The target is a nucleotidyl transferase AbiEii/AbiGii toxin family protein from the Terrabacteria group, and the binder is an antibody Fv.

Target sequence: MFVNSDFSDLLRLFNANQVKYLVIGGYALIQYAEPRYTTDLDLWINADASNAQAVYRALREFGAPLADLTAADFAQEGYFYQMGVPPVRVDILMDIPGAIFAEAWPRRMEVDFDGLLAPFIARQDLIAAKRAAGRPQDLL

Starting design, heavy chain then light chain: VH: EVQLVESGGGLVQPGGSLRLSCAASGFTFSSYQIHWVRQSPGKGLEWVARIIVTIDSTRYADSVKGRFTISADTSKNTAYLQMNSLRAEDTAIYYCSRGSSEEVNTLEYWGQGTLVTVSS VL: DIQMTQSPILLSASVGDRVTITCRASQDISNNLAWYQQRTNGSPRLLIYSATKLQSGVPSRFSGSRSGTDFTLTISSLQPEDEADYYCQQATGRSLTFGAGTKVEIK

Predicted complex (target, then binder):
């Protein structure tokens, strides 16, 4: 799996700060042998207060744009955070349709992501989330 | 109060080595990137290197890659720049700087600088 | 590397004047541009980040704007303490690149 070194640094910081997150989107689709070119890193986080603090610390250490944001902003369900521009974009989602983080977390797969282990959403949870989103692009 | 204090500058012959230190205080050291930037009369401001302290992730300008090494010691709240194989064009005031909490690759706090002179 | 072309190199103006410094990026950098002030014998000081956002503690007479790859720092009413060198810096990627600087002198 070809990975931008900035994505590796971010995931190493998430791991070092003990962030609970799941890799979703294009990289998760590639893991399950679906043909897809992707340049975006999509991360689903547990949006509780302690995990939001860990996310905020990791993003600060990474040097992410955090103007006017606080740790509490990463505990707001229904929100998302984006940084970068294509082809190097990161999306951090506090929830996703059709899925509950606490239920998906125990089913996570630890995957080698450019020499580090990263937790990925399980195949069944990815399928359920894509169906709940209802968009043709997500169903493919 | 955020403070960054550089030290270790001086006069060195071409091909020589020097280690700069950046003593940090007034903030949680591991929570920010540390950068080195140099300034010379002919070239102005030139970014040199940065470190993401927690994961020891480093980047270098092409002009110094392979010759300079940035590092950090969290127990001393200090960053270092090891400079080897020094050249006349490395002569500059060297600043350490802390990355911003507001925007990536933006340098919010700067030290007073330390002069490095590379001359025969 | 992304080149930052700054103009003018030297600007001479009177107290109270509106001063404009420009910086052009060699490619699209979005809003990833910062402006710094450096007074004689001082260290650089961050003025503007994200092209248009004023750093905390910086007087409101300073402002930044963007049009495509052209960026502008404006001082709406020049003060004696604004005599300094000014630098733009692209903040988009793996390296940081500064403009060559603009010296602002008080007449």
């Amino acid at each position: 799996m070809f990975v931008n070194s900035d994505f590796s640094d971010l995931l190493r910081l998430f791991n070092a700060n003990q962030v609970k997150y799941l890799v979703i989107g294009g990289y998760a689709l590639i893991q399950y042998a679906e043909p897809r070119y992707t340049t975006d890193l999509d991360l689903w986080i547990n949006a509780d207060a302690s995990n939001a603090q860990a996310v905020y610390r990791a993003l600060r250490e990474f040097g992410a744009p955090l103007a006017d944001l606080t740790a509490a902003d990463f505990a707001q369900e229904g929100y998302f955070y984006q940084m970068g521009v294509p082809p190097v974009r990161v999306d951090i989602l506090m929830d996703i349709p059709g899925a509950i983080f606490a239920e998906a977390w125990p089913r996570r797969m630890e995957v080698d992501f450019d020499g580090l282990l990263a937790p990925f959403i399980a195949r069944q949870d990815l399928i359920a989330a894509k169906r709940a989103a209802g968009r043709p692009q997500d169903l493919l | 109060e955020v403070q960054l204090v550089e030290s270790g500058g001086g006069l060195v012959q071409p091909g020589g080595s020097l280690r700069l230190s950046c003593a940090a205080s007034g903030f949680t050291f591991s929570s920010y990137q540390i950068h080195w930037v140099r300034q010379s009369p002919g070239k102005g401001l030139e970014w040199v290197a940065r470190i993401i302290v927690t994961i020891d992730s480093t980047r270098y300008a092409d002009s110094v890659k392979g010759r300079f090494t940035i590092s950090a010691d969290t127990s001393k709240n200090t960053a270092y720049l090891q400079m080897n194989s020094l050249r006349a064009e490395d002569t500059a005031i060297y600043y350490c700087s802390r990355g911003s909490s507001e925007e990536v690759n933006t340098l919010e706090y700067w030290g007073q600088g330390t002069l490095v002179t590379v001359s025969s | 590397d992304i080149q930052m072309t700054q103009s003018p190199i030297l600007l001479s103006a009177s107290v109270g004047d509106r001063v404009t410094i420009t910086c052009r990026a060699s490619q699209d950098i979005s809003n990833n541009l910062a402006w710094y002030q450096q007074r004689t014998n001082g260290s650089p000081r961050l003025l503007i980040y994200s092209a248009t956002k004023l750093q905390s503690g910086v007087p409101s007479r300073f402002s930044g704007s963007r049009s495509g790859t052209d960026f502008t720092l404006t001082i709406s009413s020049l003060q004696p303490e604004d005599e300094a060198d000014y630098y733009c810096q692209q903040a988009t990627g793996r390296s940081l690149t500064f403009g060559a600087g603009t010296k602002v002198e008080i007449k």

Every structure here is predicted, and every gain or loss in binding is a model's score of those predicted interfaces, not a laboratory measurement. Residues are numbered sequentially along each chain shown.

## Heavy-chain arginine 59 to tyrosine

Heavy-chain Arg59 sits in CDR-H2, where it forms a salt bridge with the target's Asp6. What happens when tyrosine, aromatic and uncharged, takes its place?

Result: The mutant is predicted to bind more weakly, so the starting design remains the best design so far. Tyr59 finds no steady partner on the target. Light-chain Arg94 moves in to form a salt bridge with Asp6, but this does not make up the loss. The likely reason is charge: tyrosine cannot pair with an acidic residue as arginine does.

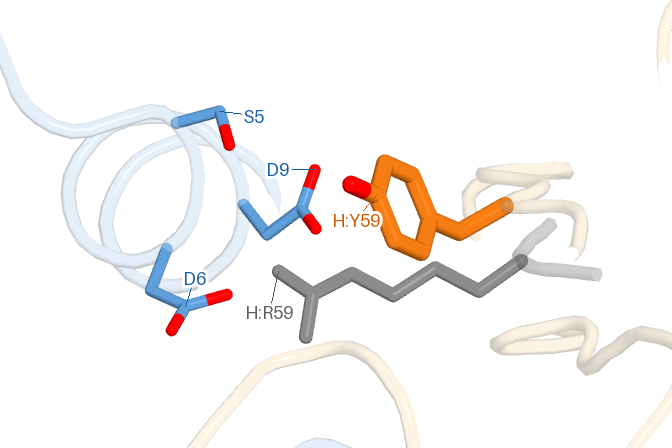
Close-up of heavy-chain arginine 59 to tyrosine, with the old side chain in gray, the new one in orange and target residues Ser5, Asp6 and Asp9 in blue. Dashes in these pictures mark polar contacts in a single prediction; the description keeps to bonds found in a majority of the models.

## Heavy-chain serine 57 to lysine

Also in CDR-H2, heavy-chain Ser57 hydrogen-bonds to the target's Asp9. Lysine is much longer and carries a positive charge. Does the acidic neighbor welcome it?

Result: This mutant is predicted to bind far more weakly, and the best design so far is unchanged. The model cannot settle on a reliable placement for the complex, so there are no new contacts to interpret. Opposite charges alone would have favored lysine beside Asp9, so its bulk is the likelier problem, though that is only an inference.

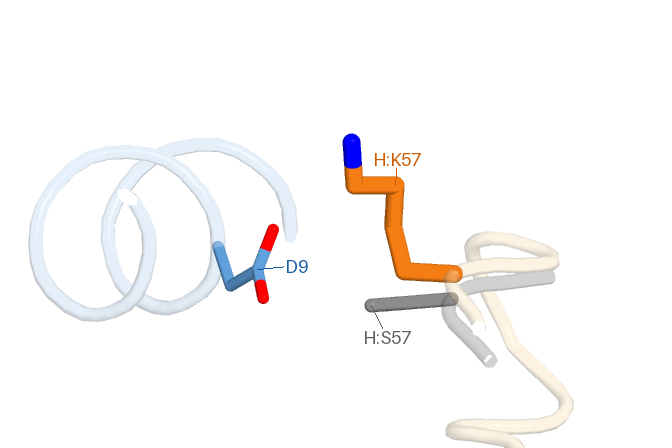
Close-up of heavy-chain serine 57 to lysine, with target residue Asp9.

## Heavy-chain serine 101 to aspartate

Heavy-chain Ser101, in CDR-H3, makes only slight contact with the target's Arg60, Ala64 and Leu66. Aspartate is a little larger and negatively charged. What does that charge do here?

Result: The mutant is predicted to bind more tightly and becomes the best design so far. Asp101 forms a salt bridge with Arg60, and this attraction probably explains much of the gain. The rest of the interface shifts too. Heavy-chain Val104 now rests against Arg60, the Asn105 side chain hydrogen-bonds to the backbone of Gly63, and light-chain Arg94 pairs with Asp6. In exchange, heavy-chain Arg50 loses its salt bridge with Asp9, Ile52 loses its contact with Asp9, and Thr54 no longer lies against Glu61.

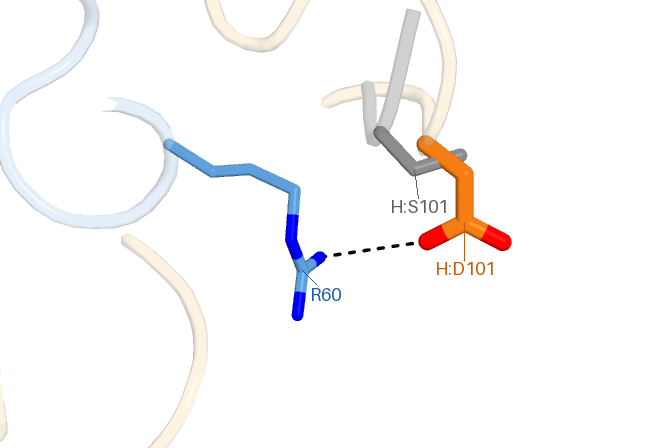
Close-up of heavy-chain serine 101 to aspartate, the old binder laid onto the new pose, with target residue Arg60.

## Heavy-chain threonine 54 to isoleucine

In CDR-H2, heavy-chain Thr54 touches the target's Leu13 and hydrogen-bonds to Glu61. Isoleucine is similar in shape but has no hydroxyl group. Is a greasier side chain the better fit?

Result: No: binding is predicted to be far weaker, and the aspartate 101 design stays the best so far. The predicted complex is too uncertain to yield contacts for Ile54. A fair inference is that isoleucine could still meet Leu13 but has nothing to offer the charged Glu61.

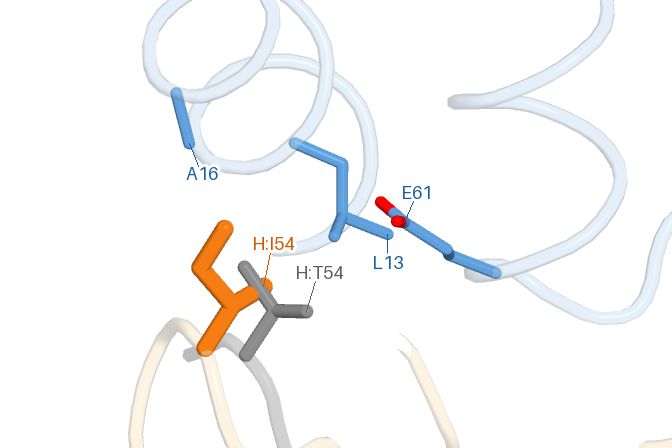
Close-up of heavy-chain threonine 54 to isoleucine, with target residues Leu13, Ala16 and Glu61.

## Heavy-chain valine 104 to aspartate

Heavy-chain Val104, in CDR-H3, rests against the target's Arg60 and Gly63. Could a second acidic residue in this loop, close to Arg60, do more than a small nonpolar one?

Result: The mutant is predicted to bind more weakly, and the best design so far keeps its valine. Asp104 still touches Gly63 but loses Arg60 and forms no salt bridge with it. Heavy-chain Arg50 regains its salt bridge with Asp9 and Thr54 its contact with Glu61, while the Asn105 bond to Gly63 and the light-chain Arg94 bridge to Asp6 disappear. Perhaps a charged side chain simply suits this packed spot less well than a nonpolar one.

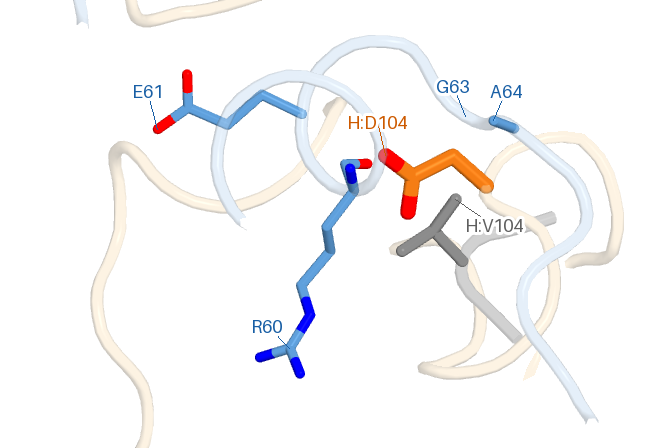
Close-up of heavy-chain valine 104 to aspartate, with target residues Arg60, Glu61, Gly63 and Ala64.

## Heavy-chain valine 104 to proline

The same valine, touching Arg60 and Gly63, is now exchanged for proline, which is also nonpolar but has a ring that stiffens the backbone. How does the loop take it?

Result: This mutant is predicted to bind more tightly, and it is now the best design so far. Pro104 keeps the contact with Gly63, though not the one with Arg60. Nearby, the backbone of heavy-chain Glu102 gains a hydrogen bond with the backbone of Leu66. Proline may help by staying nonpolar while holding the loop in a favorable shape.

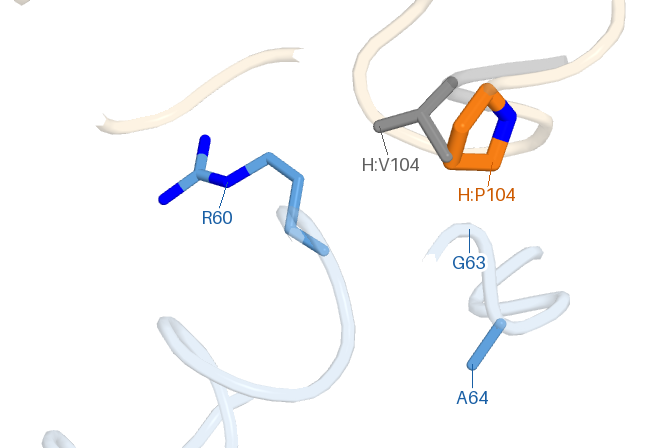
Close-up of heavy-chain valine 104 to proline, with target residues Arg60, Gly63 and Ala64.

## Heavy-chain tyrosine 32 to arginine, with arginine 50 to proline

This mutant carries two changes. Heavy-chain Tyr32, in CDR-H1, lies against the target's Arg60, and heavy-chain Arg50, in CDR-H2, only grazes Asp9. What follows when the first becomes arginine and the second proline?

Result: The pair is predicted to bind more weakly, leaving the best design so far in place. Arg32 still lies against Arg60, but now sets two positive charges close together. Pro50 has no steady contact, while light-chain Arg94 forms a salt bridge with Asp9. Repulsion at Arg60 is a plausible cause, but the two changes were never separated, so neither can be blamed.

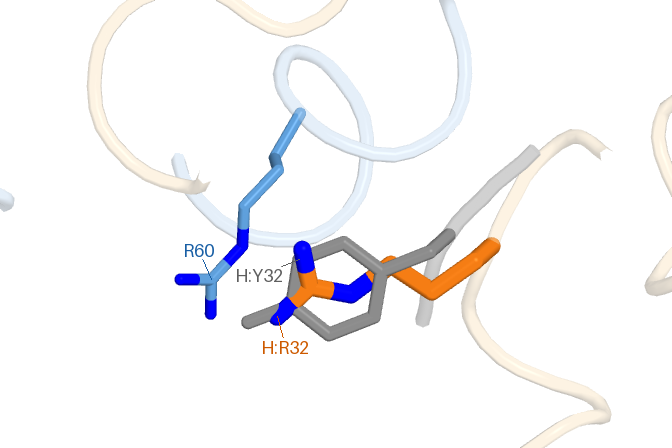
Close-up of heavy-chain tyrosine 32 to arginine, with target residue Arg60.

## Heavy-chain serine 57 to threonine

Heavy-chain Ser57 still hydrogen-bonds to Asp9 in the best design so far. Threonine keeps the hydroxyl and adds one methyl group. Is that small addition tolerated?

Result: Binding is predicted to be weaker, and serine stays. Thr57 leans against Asp9, but the hydrogen bond is no longer seen. The extra methyl probably costs the residue its best position, which agrees with the larger predicted loss for the much bulkier lysine.

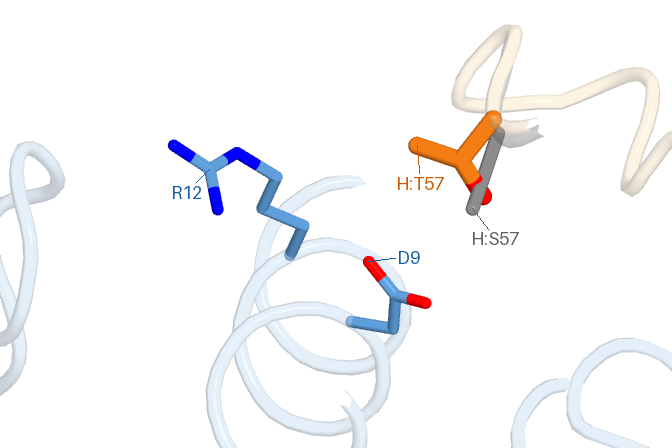
Close-up of heavy-chain serine 57 to threonine, with target residues Asp9 and Arg12.

## Heavy-chain serine 30 to leucine, with isoleucine 55 to methionine

Two more changes arrive together. Heavy-chain Ser30, in CDR-H1, has a marginal contact with the target's Glu61, while heavy-chain Ile55, in CDR-H2, nestles against Asp9, Arg12 and Leu13. Do leucine and methionine, both nonpolar, serve as well?

Result: The double mutant is predicted to bind far more weakly, so the best design so far stands. No dependable pose emerges for either new side chain. From this mutant alone, the loss cannot be assigned to one change or the other.

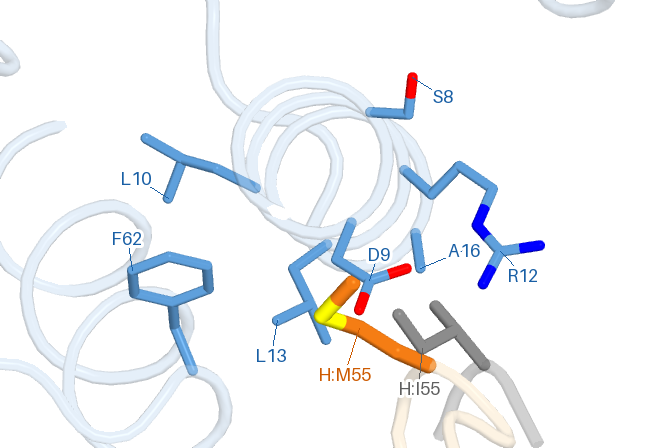
Close-up of heavy-chain isoleucine 55 to methionine, the variant laid onto the earlier design's pose, with target residues Ser8, Asp9, Leu10, Arg12, Leu13, Ala16 and Phe62.

## Heavy-chain serine 31 to aspartate

Heavy-chain Ser31, in CDR-H1, sits at the edge of the interface, just reaching the target's Arg60 and Glu61. One of these is positive and the other negative. Which matters more to an aspartate?

Result: Neither clearly wins: predicted binding is about the same, and the best design so far is kept. Asp31 reaches the target's Arg57, but also sits near Glu61, which carries the same charge. Attraction and repulsion may roughly cancel.

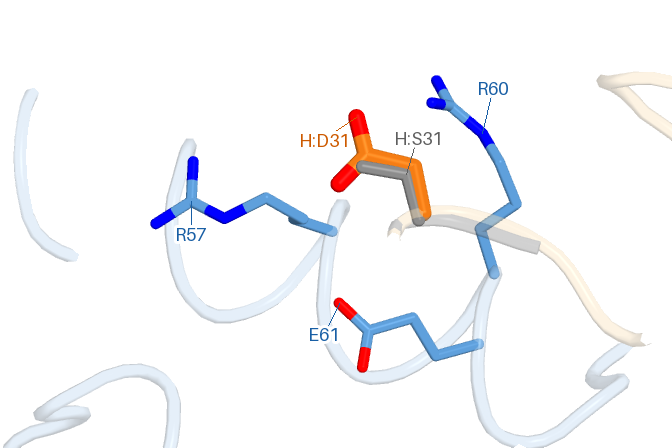
Close-up of heavy-chain serine 31 to aspartate, with target residues Arg57, Arg60 and Glu61.

## Heavy-chain isoleucine 55 to methionine

Here the methionine change is made alone. Heavy-chain Ile55 touches Asp9, Arg12 and Leu13, and methionine is a longer, more flexible nonpolar side chain. What does it do without leucine 30?

Result: The mutant is again predicted to bind far more weakly, and isoleucine remains in the best design so far. The model gives no trustworthy placement. Methionine 55 is therefore enough to cause a large predicted loss, while the effect of leucine 30 remains unknown. Both residues are nonpolar, so shape is the likelier issue.

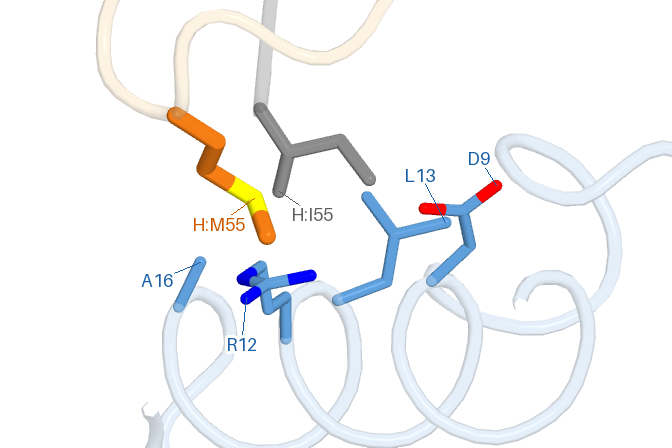
Close-up of heavy-chain isoleucine 55 to methionine, with target residues Asp9, Arg12, Leu13 and Ala16.

## Heavy-chain glutamate 102 to aspartate

Heavy-chain Glu102, in CDR-H3, lies against the target's Ala67, and its backbone hydrogen-bonds to that of Leu66. Does shortening the side chain while keeping its charge matter?

Result: Hardly: binding is predicted to be about the same, and glutamate is retained. Asp102 touches both Leu66 and Ala67, with backbone hydrogen bonds to each. Since much of this contact runs through the backbone, the side chain's length may count for little.

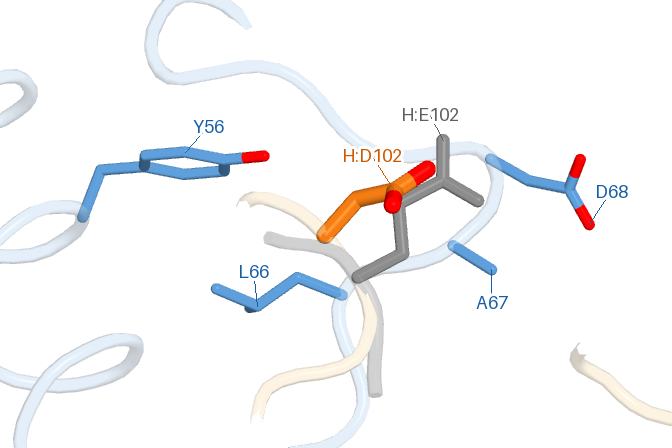
Close-up of heavy-chain glutamate 102 to aspartate, with target residues Tyr56, Leu66, Ala67 and Asp68.

## Heavy-chain serine 31 to histidine, with threonine 54 to arginine

Two changes are combined. Heavy-chain Ser31 makes light contact with Arg60 and Glu61, while Thr54 touches Leu13 and hydrogen-bonds to Glu61. What do histidine and the long, positively charged arginine bring?

Result: The pair is predicted to bind more tightly and becomes the best design so far. Arg54 forms a salt bridge with Glu61, hydrogen-bonds to Asn17 and lies along Leu13 and Ala16. His31 only skims Glu61. The new contacts center on Arg54, whose charge and reach suit this patch, but without single mutants the credit stays shared.

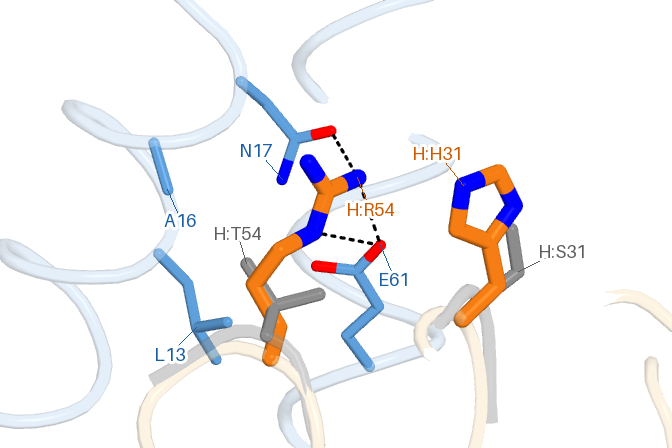
Close-up of heavy-chain threonine 54 to arginine and serine 31 to histidine, with target residues Leu13, Ala16, Asn17 and Glu61.

## Heavy-chain aspartate 101 to serine

This change restores the starting residue. In the best design so far, heavy-chain Asp101 has only a loose contact with Arg60 and Leu66, and its salt bridge is no longer seen. Is the aspartate still useful?

Result: It appears so, because the serine mutant is predicted to bind more weakly. Ser101 has the same loose contacts. Heavy-chain Glu103 gains a hydrogen bond to the backbone of Leu66, while Glu102 loses its contact with Ala67. The contacts do not fully explain the drop, but a negative charge near Arg60 may help even without a close pairing.

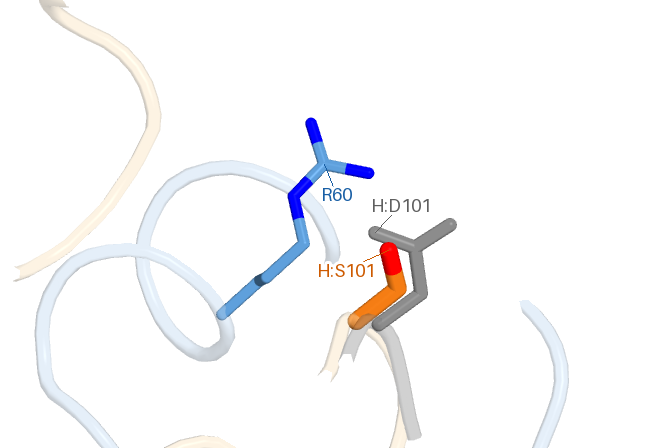
Close-up of heavy-chain aspartate 101 to serine, with target residue Arg60.

## The final design

The overall best is the design with heavy-chain His31, Arg54, Asp101 and Pro104. It is predicted to bind far more tightly than the starting design.

Final design, heavy chain then light chain: VH: EVQLVESGGGLVQPGGSLRLSCAASGFTFSHYQIHWVRQSPGKGLEWVARIIVRIDSTRYADSVKGRFTISADTSKNTAYLQMNSLRAEDTAIYYCSRGSDEEPNTLEYWGQGTLVTVSS VL: DIQMTQSPILLSASVGDRVTITCRASQDISNNLAWYQQRTNGSPRLLIYSATKLQSGVPSRFSGSRSGTDFTLTISSLQPEDEADYYCQQATGRSLTFGAGTKVEIK

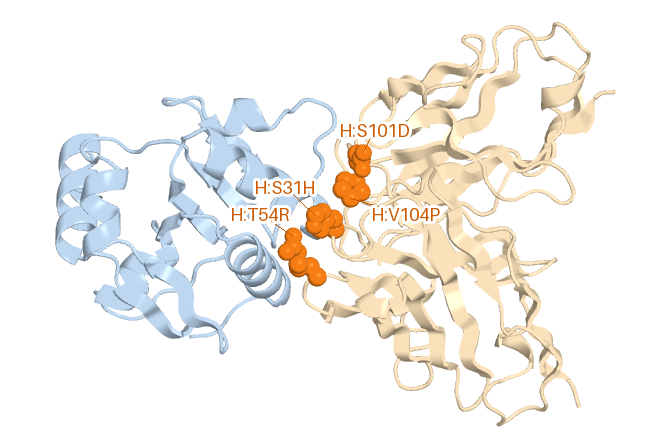
The whole final complex, with the target in pale blue, the binder in pale orange and the side chains that differ from the start as orange spheres.

## What this target wants from a binder

The predictions favor a heavy chain whose CDR-H2 matches the target's acidic and nonpolar patches closely. Position 59 wants arginine for Asp6, and tyrosine is a poor substitute. Position 57 wants a small serine beside Asp9, since both threonine and lysine lose ground. Position 55 wants isoleucine against Asp9, Arg12 and Leu13, not methionine. Position 54 should offer Glu61 a polar or positive partner: isoleucine fails, while arginine looks promising, though it was tested only alongside histidine 31.

In CDR-H3, position 101 favors a negative charge near Arg60, and position 104 favors a nonpolar residue, with proline ahead of valine and aspartate behind both. Position 102 accepts either glutamate or aspartate.

CDR-H1 is less certain. Position 31 tolerates aspartate, and histidine's own effect is unknown. Placing arginine at position 32, near the target's Arg60, is a reasonable thing to avoid, but it was tested only together with proline 50.